# A Minibinder Against D,D-Heptose 1,7-Bisphosphate Phosphatase, One Substitution at a Time

Target, a bacterial D,D-heptose 1,7-bisphosphate phosphatase: MKKAVFLDRDGTIVEEVEFLSKVKNMKLIEGSAEALSRLGEAGYLLIVVSNQSGVARGLFDDGAVERINVALAKELNAAGAKVEMFLWCPHHPDFSGGCGCRKPSPGMILAAARELNVDLSASWMVGDKLSDIEAGRSAGTHTALVRTGYGKSFESTMKKKGVIPDGVFDDIGKFTEALLGGAKEQ

Starting binder, 64 residues: MLELKIIRLVAFDKEDGKLVLKFPYLVFVKDEDGNEYDYVIRPPDPSQPYDRDQILKAVKEKMK

A model of the two together, with the target as the first chain:
Amino acid sequence: MKKAVFLDRDGTIVEEVEFLSKVKNMKLIEGSAEALSRLGEAGYLLIVVSNQSGVARGLFDDGAVERINVALAKELNAAGAKVEMFLWCPHHPDFSGGCGCRKPSPGMILAAARELNVDLSASWMVGDKLSDIEAGRSAGTHTALVRTGYGKSFESTMKKKGVIPDGVFDDIGKFTEALLGGAKEQ
Amino acid sequence: MLELKIIRLVAFDKEDGKLVLKFPYLVFVKDEDGNEYDYVIRPPDPSQPYDRDQILKAVKEKMK
Repeated sequence: MKKAVFLDRDGTIVEEVEFLSKVKNMKLIEGSAEALSRLGEAGYLLIVVSNQSGVARGLFDDGAVERINVALAKELNAAGAKVEMFLWCPHHPDFSGGCGCRKPSPGMILAAARELNVDLSASWMVGDKLSDIEAGRSAGTHTALVRTGYGKSFESTMKKKGVIPDGVFDDIGKFTEALLGGAKEQ
Repeated sequence: MLELKIIRLVAFDKEDGKLVLKFPYLVFVKDEDGNEYDYVIRPPDPSQPYDRDQILKAVKEKMK
């Protein structure tokens, strides 16, 4: 079985702009492409799992999400980072009813793991929101909160709720450095 | 001959968490001369995902 890093998109590897729908507004968080390249080189599959409730809300369609993820994949590829799979949930309970895929449900993580033969216990879920940490925990991954996006706000929320991720990092670059042992030996 | 990197894009269609391949496949291609291309490959039936050989065939058709 293979090890993976499951990644939230918005606020974790891409700057949070709420309801991102246009490629021109997509911007990588500084250091993200390099971090993802290092994770791939270390043998981790990279899998993006995102809630995209803008679809259920009627703000954009799945095609807009696809175009953003295609543009992101191209930018990451140019930097030497390959995302194996992008998954998104287009649902929201208030607009489209319940579903099995929207984080904090582990549905997207579990589906990707079945498809790609992932060892979840050797894998990580990295995100900037409580729902990311809960989805990873429920799927059986290790969990990391990053302080980019909404992460500082959710770090406080998680302390109040007694939710403890396996690590908290300033950004995906710091997560990557910690996971891979940094510059211990070159 | 052709080097392919195949990236899958998946929107979920149902609340039961079942994987639905709405696509596309994004395929990065490097030929024998080192030229690089990218193509979006859309299976005509989303219930019938392509295997690697089908993706390769579709890429070759787009390359003319």

The enzyme removes a phosphate from a sugar used to build bacterial lipopolysaccharide. All structures and binding effects described here were computed, and none has been tested in the laboratory.

The site on the target combined a short strand (M85 to W88), a helix beside it (D62 to N77), a second helix (G107 to L116) and the loops between them. The binder laid its first strand along the target's strand: the backbones of R8, V10 and F12 hydrogen-bonded with E84, F86 and W88. Between these, I7 touched F86, L9 sat against N69, V70 and W88, and A11 met W88. F12 reached L87, C101, M108 and A111. From the binder's second strand, P24 touched E66, L26 and F28 lay near K74, and L19 met A111 and E115. Charged pairs framed the site: binder R8 with target E115, D38 with K74, and R42 with E66.

Each variant below was built on the incumbent, the best design so far, and compared with it.

## 1. L9P

Scoring L9P suggested much poorer binding to the target, so the starting design remained the incumbent. L9 lay in the middle of the binder's first strand, its greasy side chain against target residues N69, V70 and W88. The model could not place P9 reliably, so no replacement contacts can be read. Proline lacks a backbone NH and restricts the chain, which probably suits a pairing strand badly.

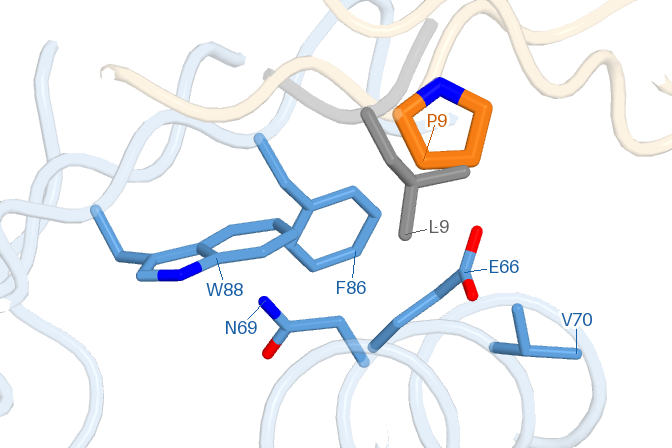
The L9P substitution, with the old side chain in gray, the new one in orange and target residues including N69, V70 and W88 in blue. Each close-up shows one of several predicted models, with close polar atoms joined by dashes; the text counts only contacts that most of the models share.

## 2. G17W

With G17W, the predicted hold of the binder on the target was about unchanged, and the substitution was not carried forward. G17, in a binder loop, had no lasting contact with the target. W17 reached C99 and G100 in a target loop, and binder L9 also gained contact with E66. The added contacts brought no predicted benefit, and nothing in them explains why.

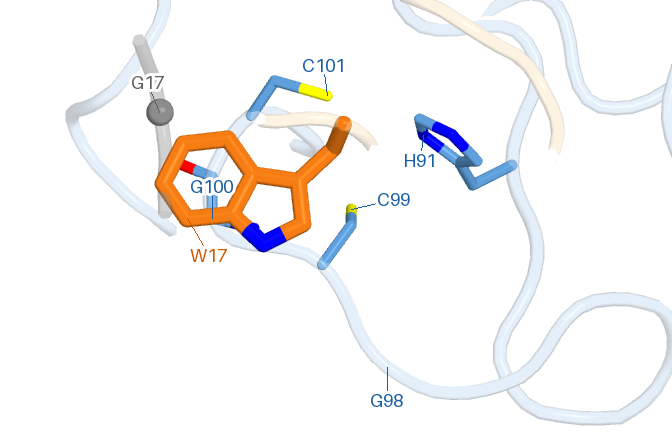
The G17W substitution near target residues C99 and G100, with the old binder laid onto the new pose.

## 3. L9Y

The L9Y variant's predicted binding to the target underperformed the incumbent, which was kept. Y9 still touched target residues N69 and V70, but met F86 instead of W88. Elsewhere, binder K5 lost its hydrogen bond to N77 and P24 its contact with E66. Tyrosine is larger than leucine and carries a polar hydroxyl, so it may have fitted this greasy patch less comfortably.

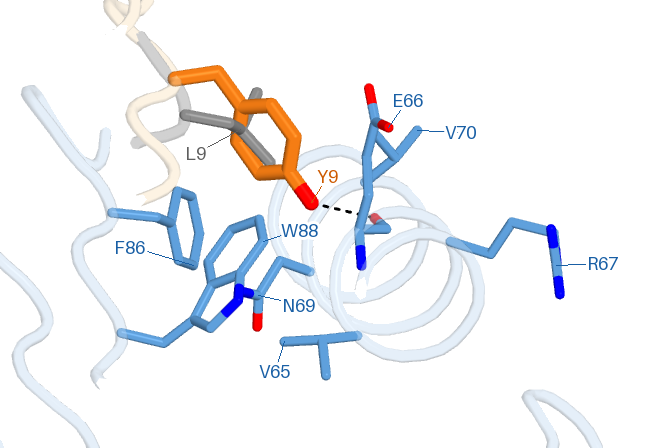
The L9Y substitution, with target residues including N69, V70, F86 and W88.

## 4. I7R/L9T

The interaction made by the I7R/L9T variant was predicted to lose a great deal of strength against the incumbent, which stood. Both substitutions fell on the first strand, where I7 had touched F86 and L9 had touched N69, V70 and W88. Neither R7 nor T9 was placed reliably. Each swap replaced a greasy side chain with a more polar one, a likely handicap here, but the pair does not show which did more harm.

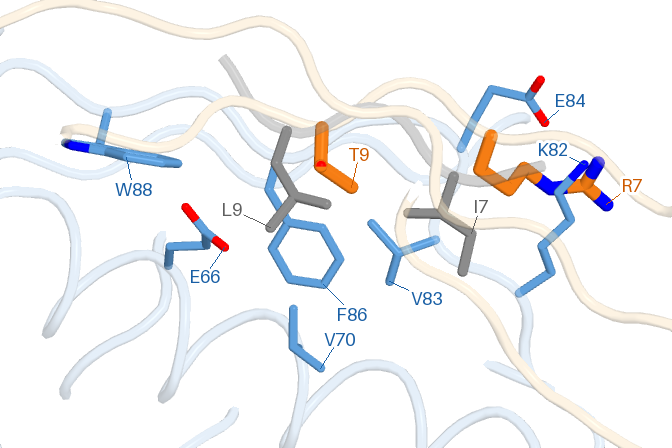
The I7R and L9T substitutions, with the variant laid onto the earlier design's pose and target residues including V70, F86 and W88.

## 5. I7P/A11V

I7P/A11V was predicted to render the binder far less potent than the incumbent at binding the target, and neither substitution was retained. I7 had lain against target F86, and A11 against W88. The model gave no dependable position for P7 or V11. Proline's restricted backbone is a plausible cause, as strand 1 pairs with the target, but A11V was never tried alone and cannot be cleared.

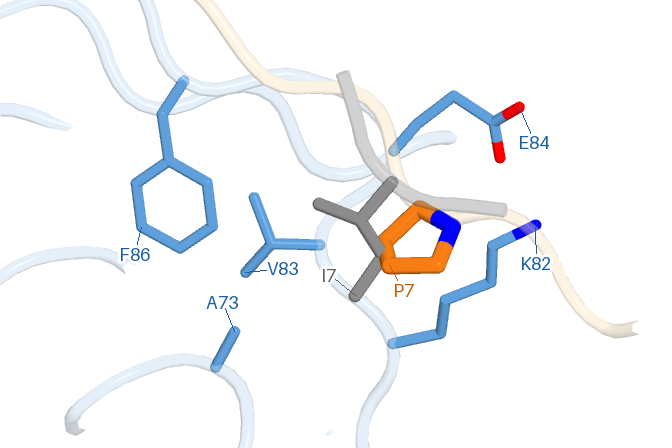
The I7P substitution, with the variant laid onto the earlier design's pose and target residues including V83, E84 and F86.

## 6. D38Q

Scoring D38Q suggested poorer binding to the target, and the incumbent was unchanged. D38, on the binder's third strand, had formed a salt bridge with K74 on the target's helix. Glutamine is polar but uncharged, so it cannot restore that salt bridge, and Q38 was not positioned with confidence. Loss of the charge pairing is the simplest explanation.

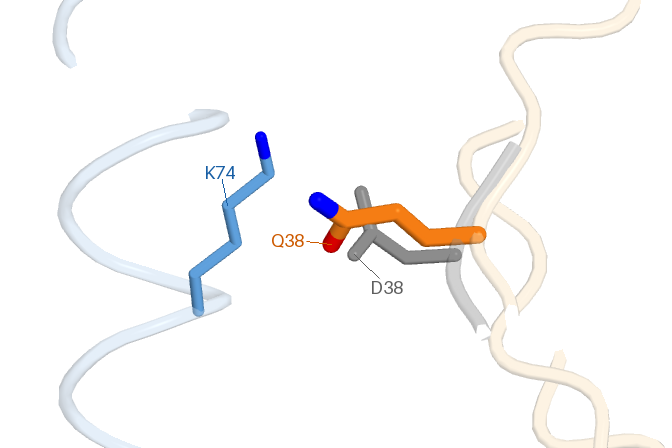
The D38Q substitution beside target residue K74.

## 7. L9Q

With L9Q, the hold of the binder on the target was predicted to loosen markedly, and L9 stayed. The leucine's contacts with N69, V70 and W88 had no reliable counterpart, because Q9 could not be placed with confidence. Glutamine is about leucine's size but polar, so its amide probably paid a price beside V70 and W88 that leucine did not.

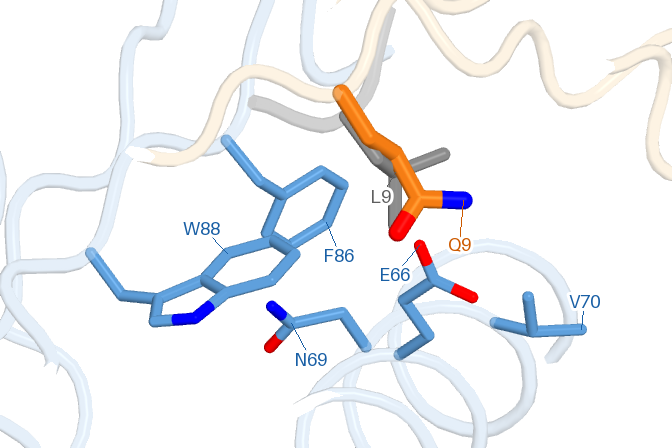
The L9Q substitution, with target residues including N69, V70, F86 and W88.

## 8. K5G/I6L

The K5G/I6L variant's predicted binding to the target underperformed the incumbent, and both original residues were kept. K5 had hydrogen-bonded to target N77; G5, with no side chain, made no lasting contact. L6 kept the same slight contact with K82 and E84 that I6 had, while neighboring I7 gained V83. The lost hydrogen bond may have mattered, but the paired substitutions leave the blame undivided.

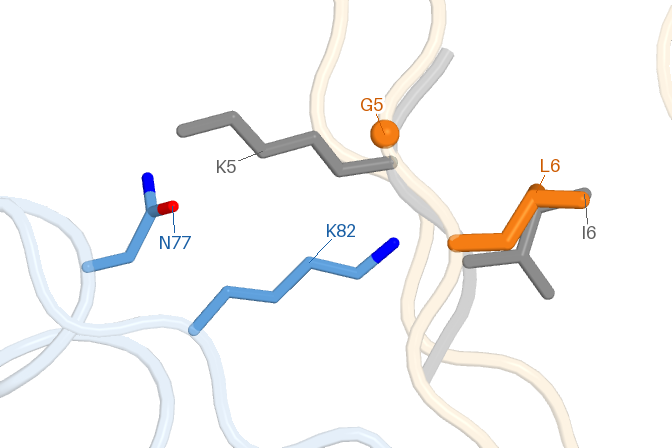
The I6L and K5G substitutions near target residues N77 and K82.

## 9. A11L/L19A

The interaction made by the A11L/L19A variant was predicted to lose strength against the incumbent, which carried on. L11 kept W88 and added target residues D62 and P90. On the second strand, however, A19 was too short to maintain L19's contacts with A111 and E115. There were shifts elsewhere too: L9 lost N69 and P24 lost E66, while I7 gained K82 and K14 gained a side-chain hydrogen bond to the backbone of G98. The greasy surface given up at position 19 may have outweighed the gain at 11, though the two were not separated.

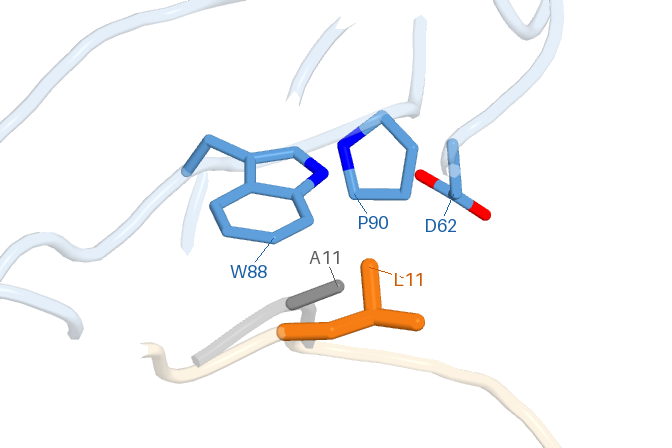
The A11L substitution, with target residues D62, W88 and P90.

## 10. I6W

I6W was predicted to render the binder less potent than the incumbent at binding the target, and I6 was retained. This strand 1 residue had only slight contact with target residues K82 and E84. W6 was not placed reliably, so the contacts do not explain the result. Tryptophan's bulk may simply have been hard to accommodate.

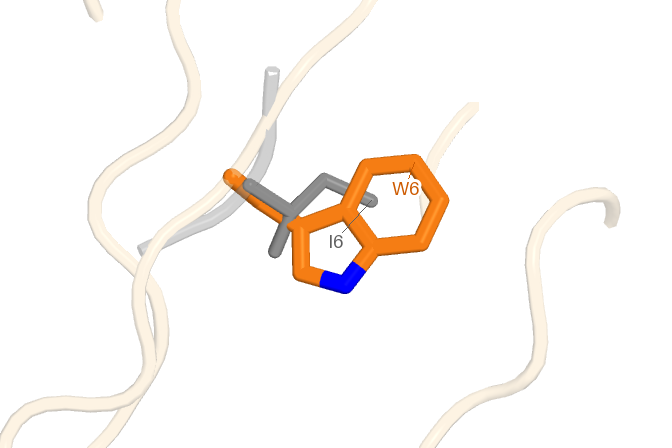
The I6W substitution, with no target residue close enough to be drawn.

## 11. I6Y

Scoring I6Y suggested poorer binding to the target, and the incumbent again held. Y6 made no lasting contact of its own. Binder I7 gained V83, but P24 lost E66. As a large aromatic residue that found no partner on the target, tyrosine may have brought bulk without compensation.

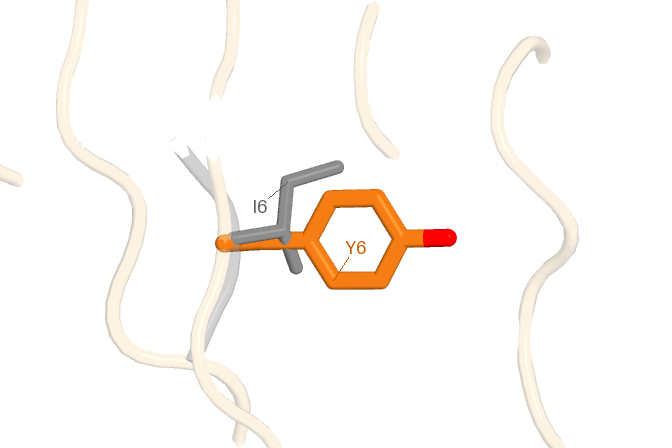
The I6Y substitution, with no target residue close enough to be drawn.

## 12. R42H

With R42H, the hold of the binder on the target was predicted to tighten, and this variant became the new incumbent. R42, in a binder loop, had formed a salt bridge with E66 on the target's helix. H42 kept that partner through a hydrogen bond and direct contact. Binder K5 also gained contact with K82, and V40 with V70. The shorter histidine may have let the binder settle more closely while preserving a polar link to E66.

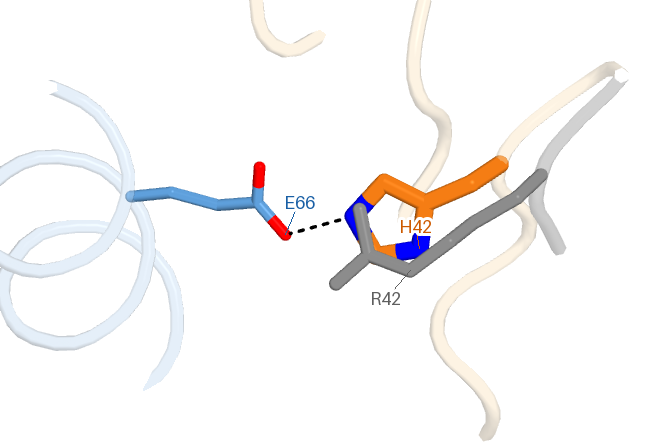
The R42H substitution beside target residue E66.

## 13. R8K/K14M

The R8K/K14M variant's predicted binding to the target outperformed the incumbent, and both substitutions were carried forward. K8 preserved everything R8 had done: backbone pairing with E84 and F86, contact with M85 and E115, and the salt bridge with E115. At the other end of strand 1, K14 had touched C99 and hydrogen-bonded through its side chain to the backbone of G98; M14 touched H91 instead. Since the contacts at position 8 were unchanged, the greasier residue at 14 may have helped, but this pair alone cannot prove it.

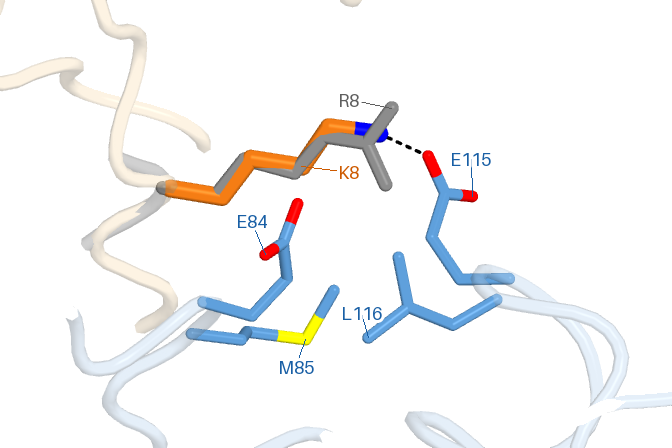
The R8K substitution, with target residues including E84, M85 and E115.

## 14. P24A

The interaction made by the P24A variant was predicted to gain a great deal of strength over the incumbent, and A24 joined the design. P24, on the second strand, had rested against target E66; A24 only grazed it. The gains lay elsewhere: the backbone of I6 hydrogen-bonded to K82, L9 reached E66, and M14 moved from H91 back to C99. Alanine is smaller and less rigid than proline, which may have allowed these adjustments.

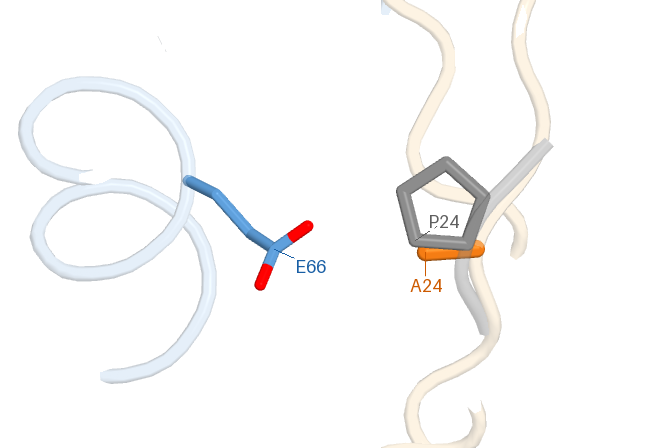
The P24A substitution beside target residue E66.

## 15. M14K

M14K was predicted to render the binder far less potent than the incumbent at binding the target, so M14 stayed. This restored the original lysine within the improved design. K14 actually made more contacts than M14, touching H91 and C99 and hydrogen-bonding through its side chain to the backbones of S96 and G98. Contacts therefore do not explain the loss; the cost of drawing lysine's charge away from water is one possibility.

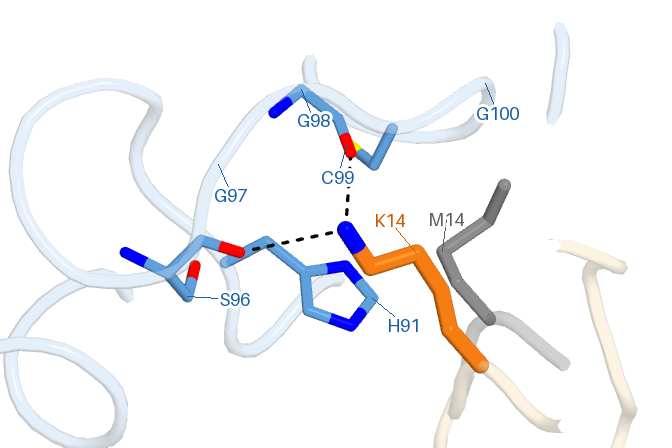
The M14K substitution, with target residues including H91, S96, G98 and C99.

## 16. M14E

Scoring M14E suggested poorer binding to the target, and M14 was kept once more. E14 touched C99, just as M14 had, so the contact list again offers no explanation. Glutamate carries the opposite charge to lysine, yet both trailed methionine, which hints that an uncharged side chain suits this spot better than a charge of either sign.

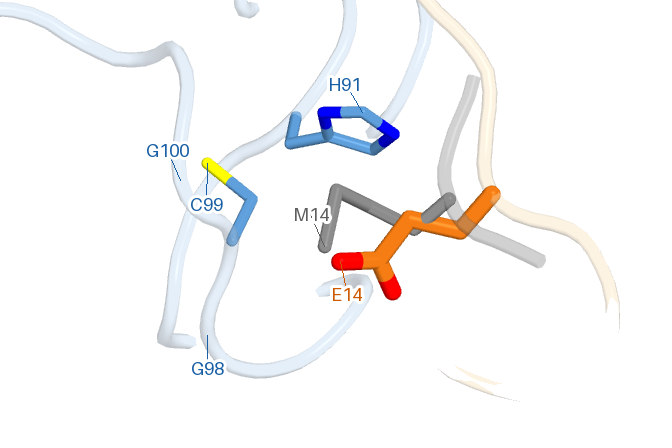
The M14E substitution, with target residues including H91, C99 and G100.

## The final design

The overall best was the P24A variant, carrying R8K, K14M, P24A and R42H. It was predicted to bind far better than the starting design, with a confidently modeled interface.

Final binder: MLELKIIKLVAFDMEDGKLVLKFAYLVFVKDEDGNEYDYVIHPPDPSQPYDRDQILKAVKEKMK

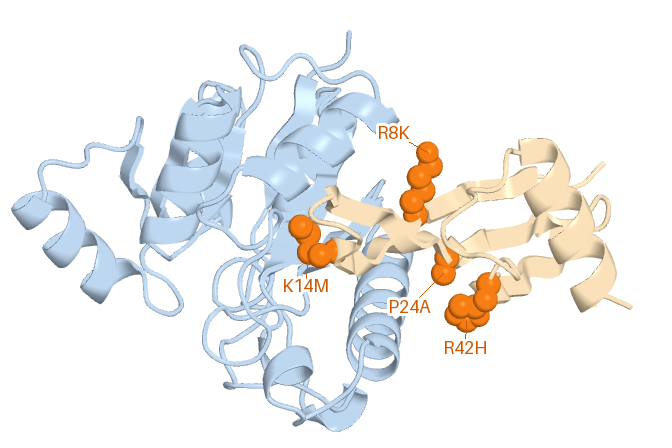
The whole final complex, with the target in pale blue, the binder in pale orange and the side chains that differ from the start as orange spheres.

## What this target wants from a binder

The predictions favor a first strand that pairs with the target's strand through the backbones of residues 8, 10 and 12. Position 9 needs leucine: proline, tyrosine and glutamine each fared worse alone, and threonine did so alongside I7R. Position 7 probably wants a greasy residue that is not proline, though it was only ever changed in pairs. Position 6 is best left without a large aromatic side chain.

At position 14, an uncharged, flexible methionine is favored over lysine or glutamate, even where lysine makes more contacts. Position 8 should stay basic to face E115; lysine serves there, but its advantage over arginine was never isolated. An acid at position 38 suits K74, and histidine at 42 is preferred to arginine opposite E66. At position 24, small alanine is strongly favored over proline.

Some advice stays tentative. K5's hydrogen bond to N77 and L19's greasy contacts seem worth keeping, but both were lost only in paired variants. A tryptophan at position 17 adds contact without predicted gain. The broader caution is that more contacts did not reliably mean better predicted binding: the fit of the whole interface, and the character of each side chain, appeared to count as well.